Designing a minibinder against a DUF2271 protein

An arginine on a helix sits among several other positively charged residues in a site on our target, a DUF2271 domain-containing protein from Pseudomonadota. Facing it is a 91-residue minibinder. All structures and outcomes here are computed, and none is measured in an experiment.

Target sequence: MGTPTDTRPPTAWVGAALALGLACGPAAAAGLSLDVTLPEVQTGPVHRPYLAAWVERPADQSVAGTLAVWYDQRLRDNLGTTWLRNLRTWWRKAGETLVLPADGVSGPTRPSGRHTLRFGPDHPVLAGLPAGEYNLVVEVAREQGGRELLRAPFQWQGAAAGAAAAQAHVNGTSEIAAIQVGAGR

Starting binder: MKLSDFEFVKLEGPETTDKKYDSYKITYKRKVKDKDGKEIDDILYIYLLYDKKTKKYKVDLVELELNKDFGIKDDKIMDKEEMIKYFGIKQ

Here is the predicted structure of the unmutated complex.
Amino acid sequence: MGTPTDTRPPTAWVGAALALGLACGPAAAAGLSLDVTLPEVQTGPVHRPYLAAWVERPADQSVAGTLAVWYDQRLRDNLGTTWLRNLRTWWRKAGETLVLPADGVSGPTRPSGRHTLRFGPDHPVLAGLPAGEYNLVVEVAREQGGRELLRAPFQWQGAAAGAAAAQAHVNGTSEIAAIQVGAGR
Amino acid sequence: MKLSDFEFVKLEGPETTDKKYDSYKITYKRKVKDKDGKEIDDILYIYLLYDKKTKKYKVDLVELELNKDFGIKDDKIMDKEEMIKYFGIKQ
């Protein structure tokens, strides 16, 4: 089980990182960024996982909105959506009522490695999201494999201001190597 | 088709997914023949939710791999002993 919440080098190197300081201006902080690192699976069949990512209110873990859903979109008659039920937490809380495919949310399954998802402040979930503290939740499920769910906290300052994010990094243990949440770029 | 048609394979969990529930997954198998007469496994998954406040189990999803029918949720609420007996879990 990973315990570090931030493994990145400090960005406070003002003299050597002047461009980084300038890049953190208000226009560069608009929206939300999510990195998901999917591990190379060494046991069992190698299938690409299905994934859901959503914004969660931390007090009651209610869903504020679904940001991304990765599923096999190549199957006829939208049959790829039938396997989304294996994302048991997301499906129970949100997936049963979400109409898929949905622009800005739907995507294909991805291979192992690091994947960056960027959500602008005009994203339907973020555009109306009040400023406050939230979790970004990522759940994956792999056919004939495991399931894993990680939460990373973030602070949302409202669509007009963009997220001024303390970066959060959360290590997984099995089907997710890590997630990282920060300001959109 | 009945649960007694399947052999218990394993119980996985608990996996904490939120403040209210832990999740479990039960795996079963049976032998069937494919279109060429070859013997293959048909895998049944039963997903359970454990309510941490009430300490009761309920079925979340029933999934049979070969026909991709996800089944109908069972409304039965069980304590641990009932759950083990009902699902034939080998301790």

Each mutant carries one substitution in the binder and is compared with the baseline, the best design so far.

1. Problem: Binder Asp60, on strand 4, makes a salt bridge and a backbone hydrogen bond with target Arg88. Is D60R predicted to be a better binder, a worse one, or equivalent? Solution: Far worse. The mutant cannot be placed reliably on the target, probably because an attraction to Arg88 becomes a repulsion.

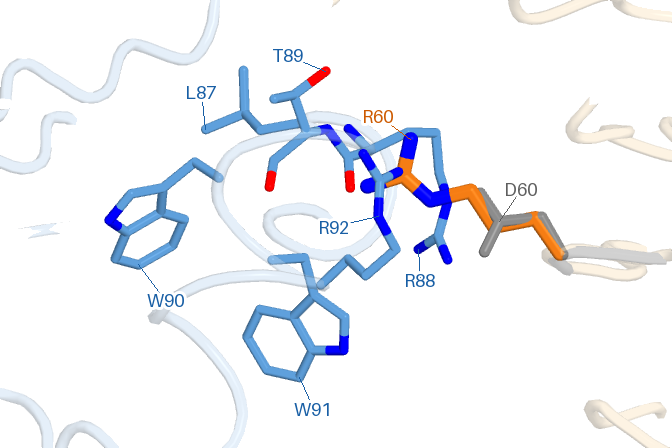
D60R laid onto the earlier pose, with the old side chain gray, the new one orange, and target residues Leu87 through Arg92 blue. Each close-up shows one of several predicted models, with close polar atoms joined by dashes; the discussion ignores those that don't recur across predictions.

2. Problem: Binder Lys19, in a loop, hydrogen-bonds to the backbone of target Pro58 and Ala59 and contacts Gln61. Would swapping the baseline for K19L improve predicted binding? Solution: No, it's a lateral change. Leucine keeps a backbone hydrogen bond to Gln61 and rests against target Asp60 and Gln61, perhaps offsetting the lost bonds.

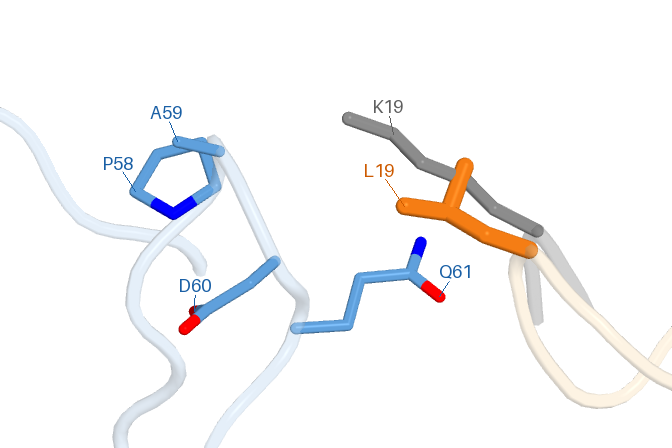
K19L with target Pro58, Ala59, Asp60 and Gln61.

3. Problem: Binder Leu49, on strand 3, lies against target Arg92. Is the target expected to be bound less tightly after L49D? Solution: Yes, far less tightly. No dependable pose emerges. Although aspartate offers an opposite charge, this spot seems to need nonpolar contact with the arginine's long stem.

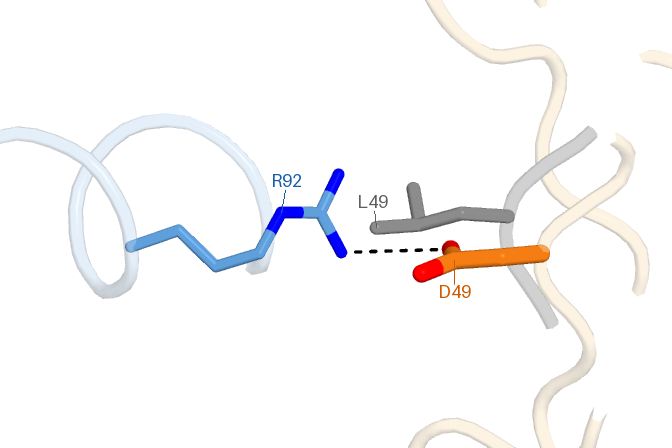
L49D with target Arg92.

4. Problem: Binder Asp60 pairs with target Arg88. Does D60E give a better, worse or equivalent predicted binder? Solution: A better one, and it becomes the baseline. Glutamate lies along Arg88 and forms salt bridges with both it and target Arg92, presumably thanks to one extra methylene of reach. Binder Ser23 also gains a hydrogen bond to Arg88, and binder Leu61 meets target Asn86.

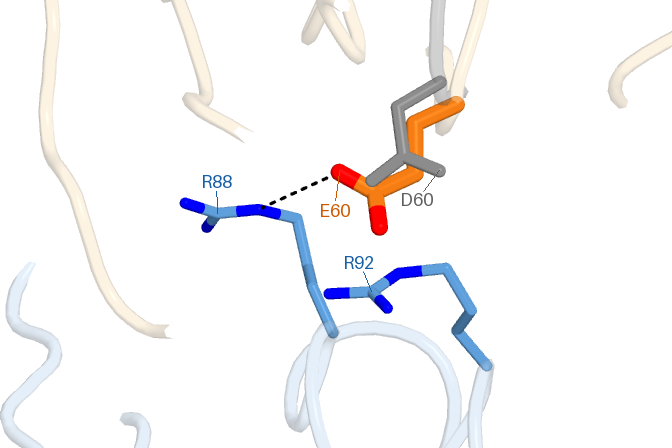
D60E with target Arg88 and Arg92.

5. Problem: Binder Tyr47, on strand 3, presses against target Arg88. Would adopting Y47Q improve modelled binding? Solution: No, it's a large setback. Glutamine still touches Arg88 and binder Glu63 now meets target Trp83, but Ser23 loses its hydrogen bond. A flat aromatic ring likely supports the arginine better than a flexible amide does.

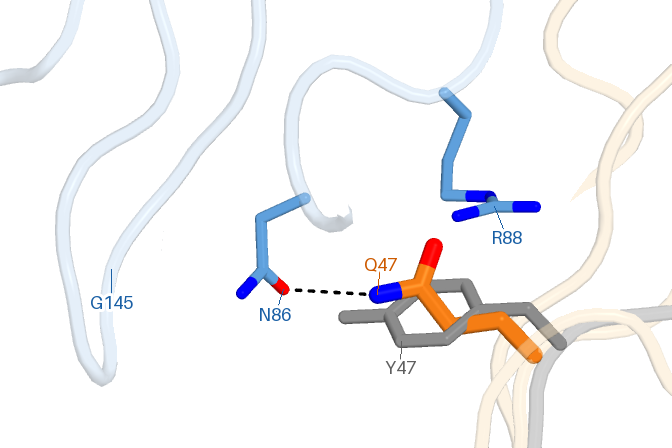
Y47Q with target Asn86, Arg88 and Gly145.

6. Problem: Binder Lys68, in a loop, touches target Trp83 and forms a salt bridge with target Glu143. Will predicted binding be looser after K68F? Solution: No, about equally tight. Phenylalanine makes no lasting target contact, suggesting that the lysine's contacts contribute little.

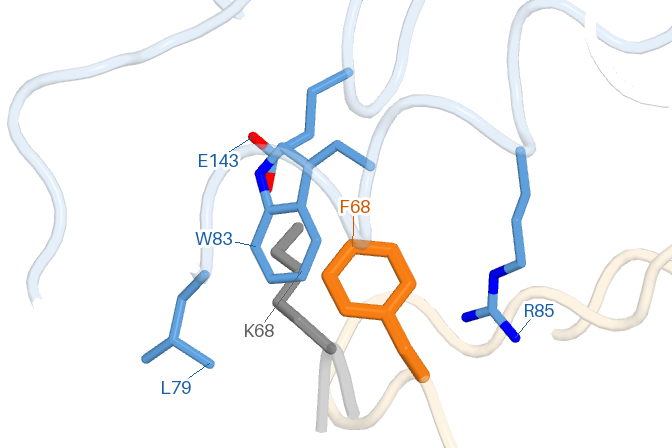
K68F with target Leu79, Trp83, Arg85 and Glu143.

7. Problem: Binder Thr17, in a loop, hydrogen-bonds to target Thr89 and, through its backbone, to Arg151. Is T17D computed to bind better, worse or equivalently? Solution: Better, so it joins D60E in the baseline. Aspartate keeps the backbone bond, touches target Leu149 and forms a salt bridge with target Arg147. That charge pair plausibly outweighs losing the Thr89 bond and the one between binder Ser23 and target Arg88.

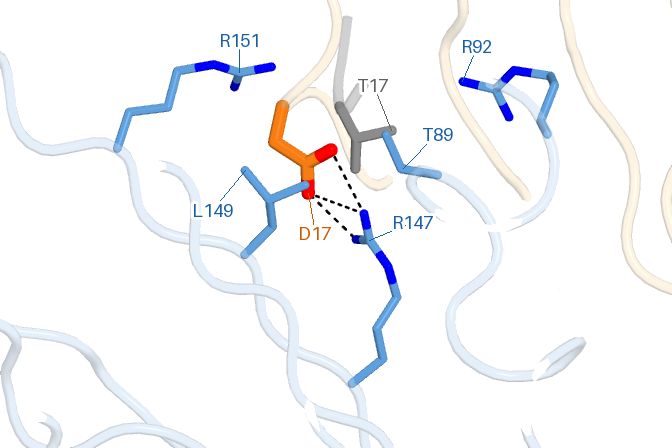
T17D with target Thr89, Arg92, Arg147, Leu149 and Arg151.

8. Problem: Binder Leu64, on strand 4, has no consistent target contact. Would switching to L64P improve predicted binding? Solution: No, it's a setback. The pose shifts, bringing the proline and binder Val62 against target Arg85. Binder Leu61 leaves target Arg85 and Arg88, and binder Glu63 loses its bond to target Asn86. Proline, lacking a backbone NH, may distort the strand.

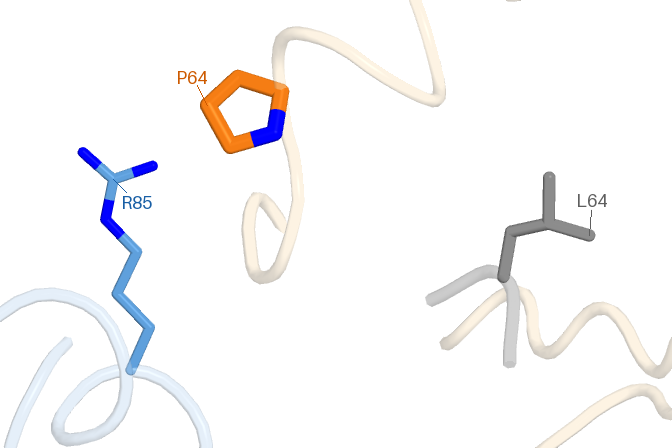
L64P with target Arg85, the old binder laid onto the new pose.

9. Problem: Binder Leu48, on strand 3, makes no lasting contact with the target. Is binding expected to be less tight after L48A? Solution: Yes, less tight. Alanine also stays clear of the target. Binder Tyr47 gains a hydrogen bond to target Asn86, while binder Glu15 loses its salt bridge to target Arg88. Leucine may support the fold from behind.

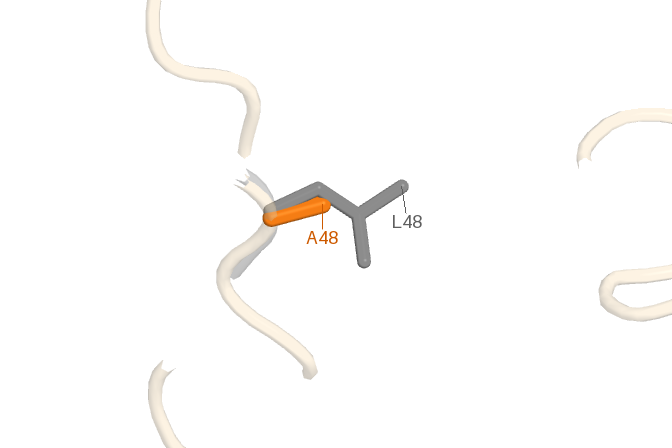
L48A, with no target residue near enough to draw.

10. Problem: Binder Glu15, in a loop, forms salt bridges with target Arg88 and Arg147. Is E15W a better, worse or equivalent binder in the model? Solution: Worse. Tryptophan lies against Arg147 and hydrogen-bonds to its backbone, which apparently cannot replace the charge pairing.

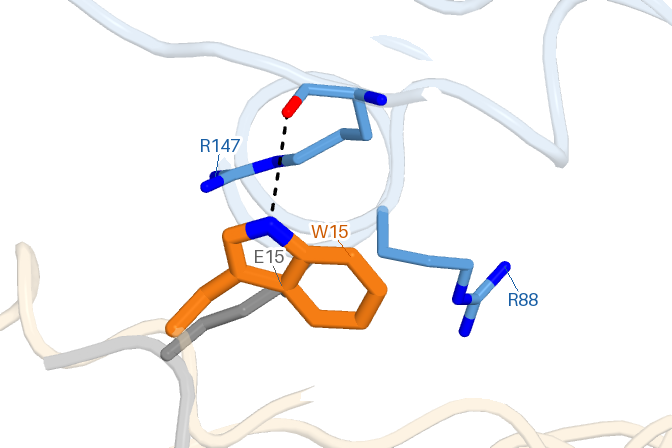
E15W with target Arg88 and Arg147.

11. Problem: In this baseline, binder Lys68 touches target Thr82 and Trp83 and pairs with Glu143. Would moving to K68A improve predicted binding? Solution: No, it's a sideways step. Alanine only grazes Trp83, again implying that the lysine is dispensable.

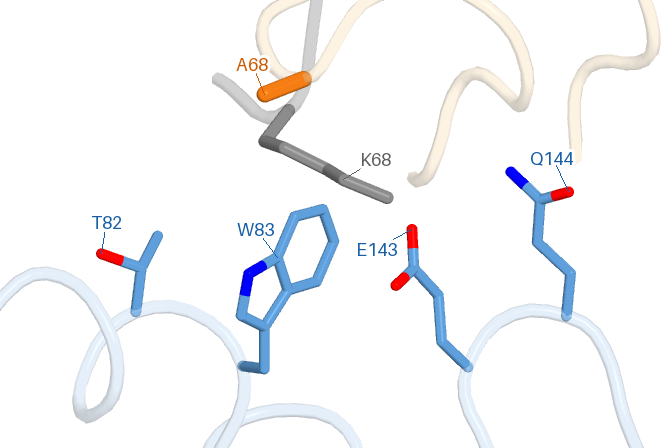
K68A with target Thr82, Trp83, Glu143 and Gln144.

12. Problem: Binder Leu49 rests on target Arg92. Will the modelled grip loosen after L49F? Solution: Yes, greatly. Phenylalanine still meets Arg92, but binder Leu61 loses contact with target Arg88. Taken with L49D, this suggests that leucine's size and shape matter along with its nonpolar character.

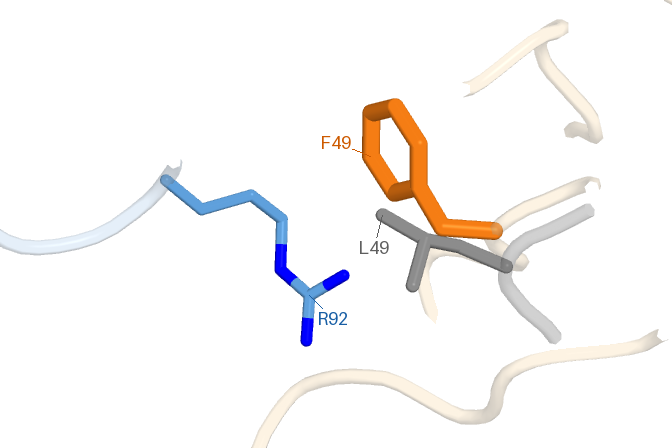
L49F with target Arg92.

13. Problem: Binder Ser23, on strand 2, only brushes target Arg88. Is S23A predicted to bind better, worse or equivalently? Solution: Far worse, with no trustworthy pose. So faint a contact does not explain the loss, although the hydrogen bond to Arg88 in an earlier baseline hints at a role for the hydroxyl.

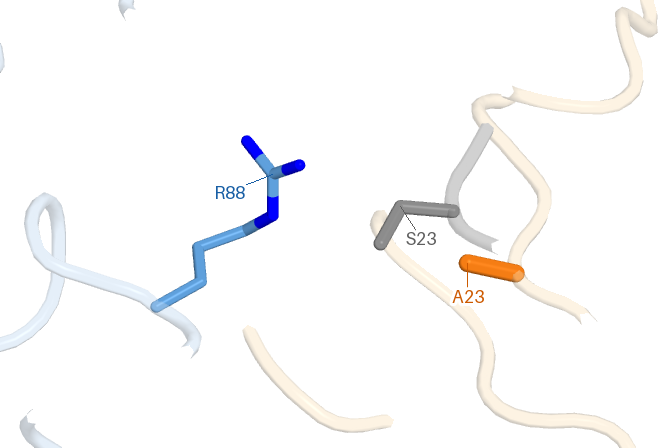
S23A with target Arg88.

14. Problem: Binder Lys68 contacts target Thr82, Trp83 and Glu143. Would replacing the baseline with K68R improve computed binding? Solution: No, it's a lateral change. Arginine keeps the Trp83 contact and the Glu143 salt bridge, at a position that appears to tolerate very different side chains.

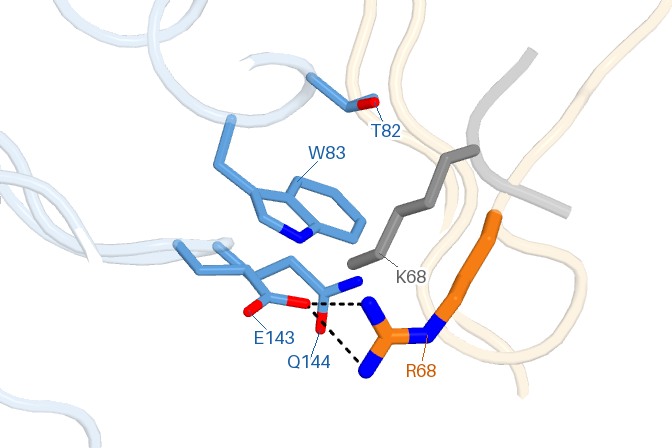
K68R with target Thr82, Trp83, Glu143 and Gln144.

15. Problem: Binder Glu63, on strand 4, hydrogen-bonds to target Asn86. Is the target predicted to be held less tightly after E63R? Solution: No, about as tightly. Arginine also bonds to Asn86, whose neutral amide can both donate and accept hydrogen bonds, which may be why either charge serves.

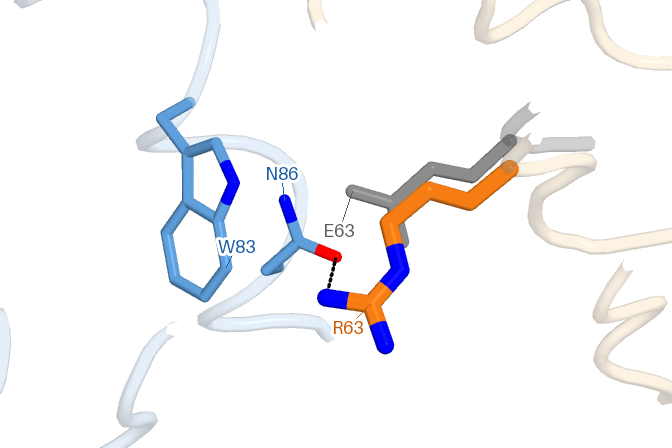
E63R with target Trp83 and Asn86.

16. Problem: Binder Glu65, in a loop, leans on target Gln144. Should we expect E65I to bind better, worse or equivalently? Solution: About equivalently. Isoleucine makes the same contact, so charge seems unimportant here.

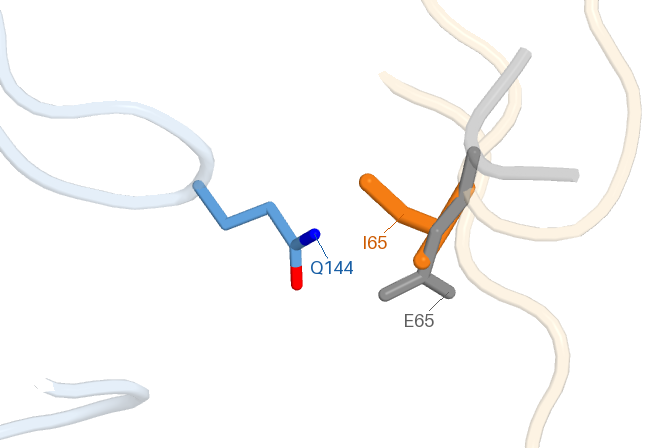
E65I with target Gln144.

The best design overall is T17D+D60E. Its interface is modelled with confidence, and it is predicted to bind far better than the starting design.

Final binder: MKLSDFEFVKLEGPETDDKKYDSYKITYKRKVKDKDGKEIDDILYIYLLYDKKTKKYKVELVELELNKDFGIKDDKIMDKEEMIKYFGIKQ

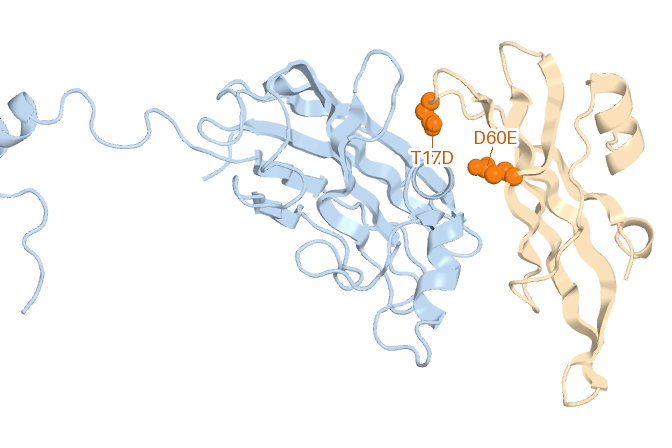
The final complex, with the target pale blue, the binder pale orange, and the T17D+D60E side chains as orange spheres.

What does this target want? The predictions favor acidic side chains that reach its arginines: binder Glu60 for target Arg88 and Arg92, binder Glu15 for Arg88 and Arg147, and binder Asp17 for Arg147. Binder Asp18 pairs with target Arg92 and Lys93 in the same spirit, though no mutant tests it.

They also favor well-fitted, uncharged neighbors for those arginines: the binder's aromatic Tyr47 and small, polar Ser23 beside Arg88, and its branched, nonpolar Leu49 against Arg92. Binder Leu61, also untested, lies against target Arg85 and Arg88. Binder positions 19, 63, 65 and 68 accept the substitutions tried with little predicted change.

The predictions argue against a positive charge at binder position 60, an acid or a bulky ring at 49, and giving up the acid at 15, the ring at 47 or the hydroxyl at 23. They also favor keeping Leu48 and avoiding proline at 64, probably because the strands must hold the contacting side chains in place.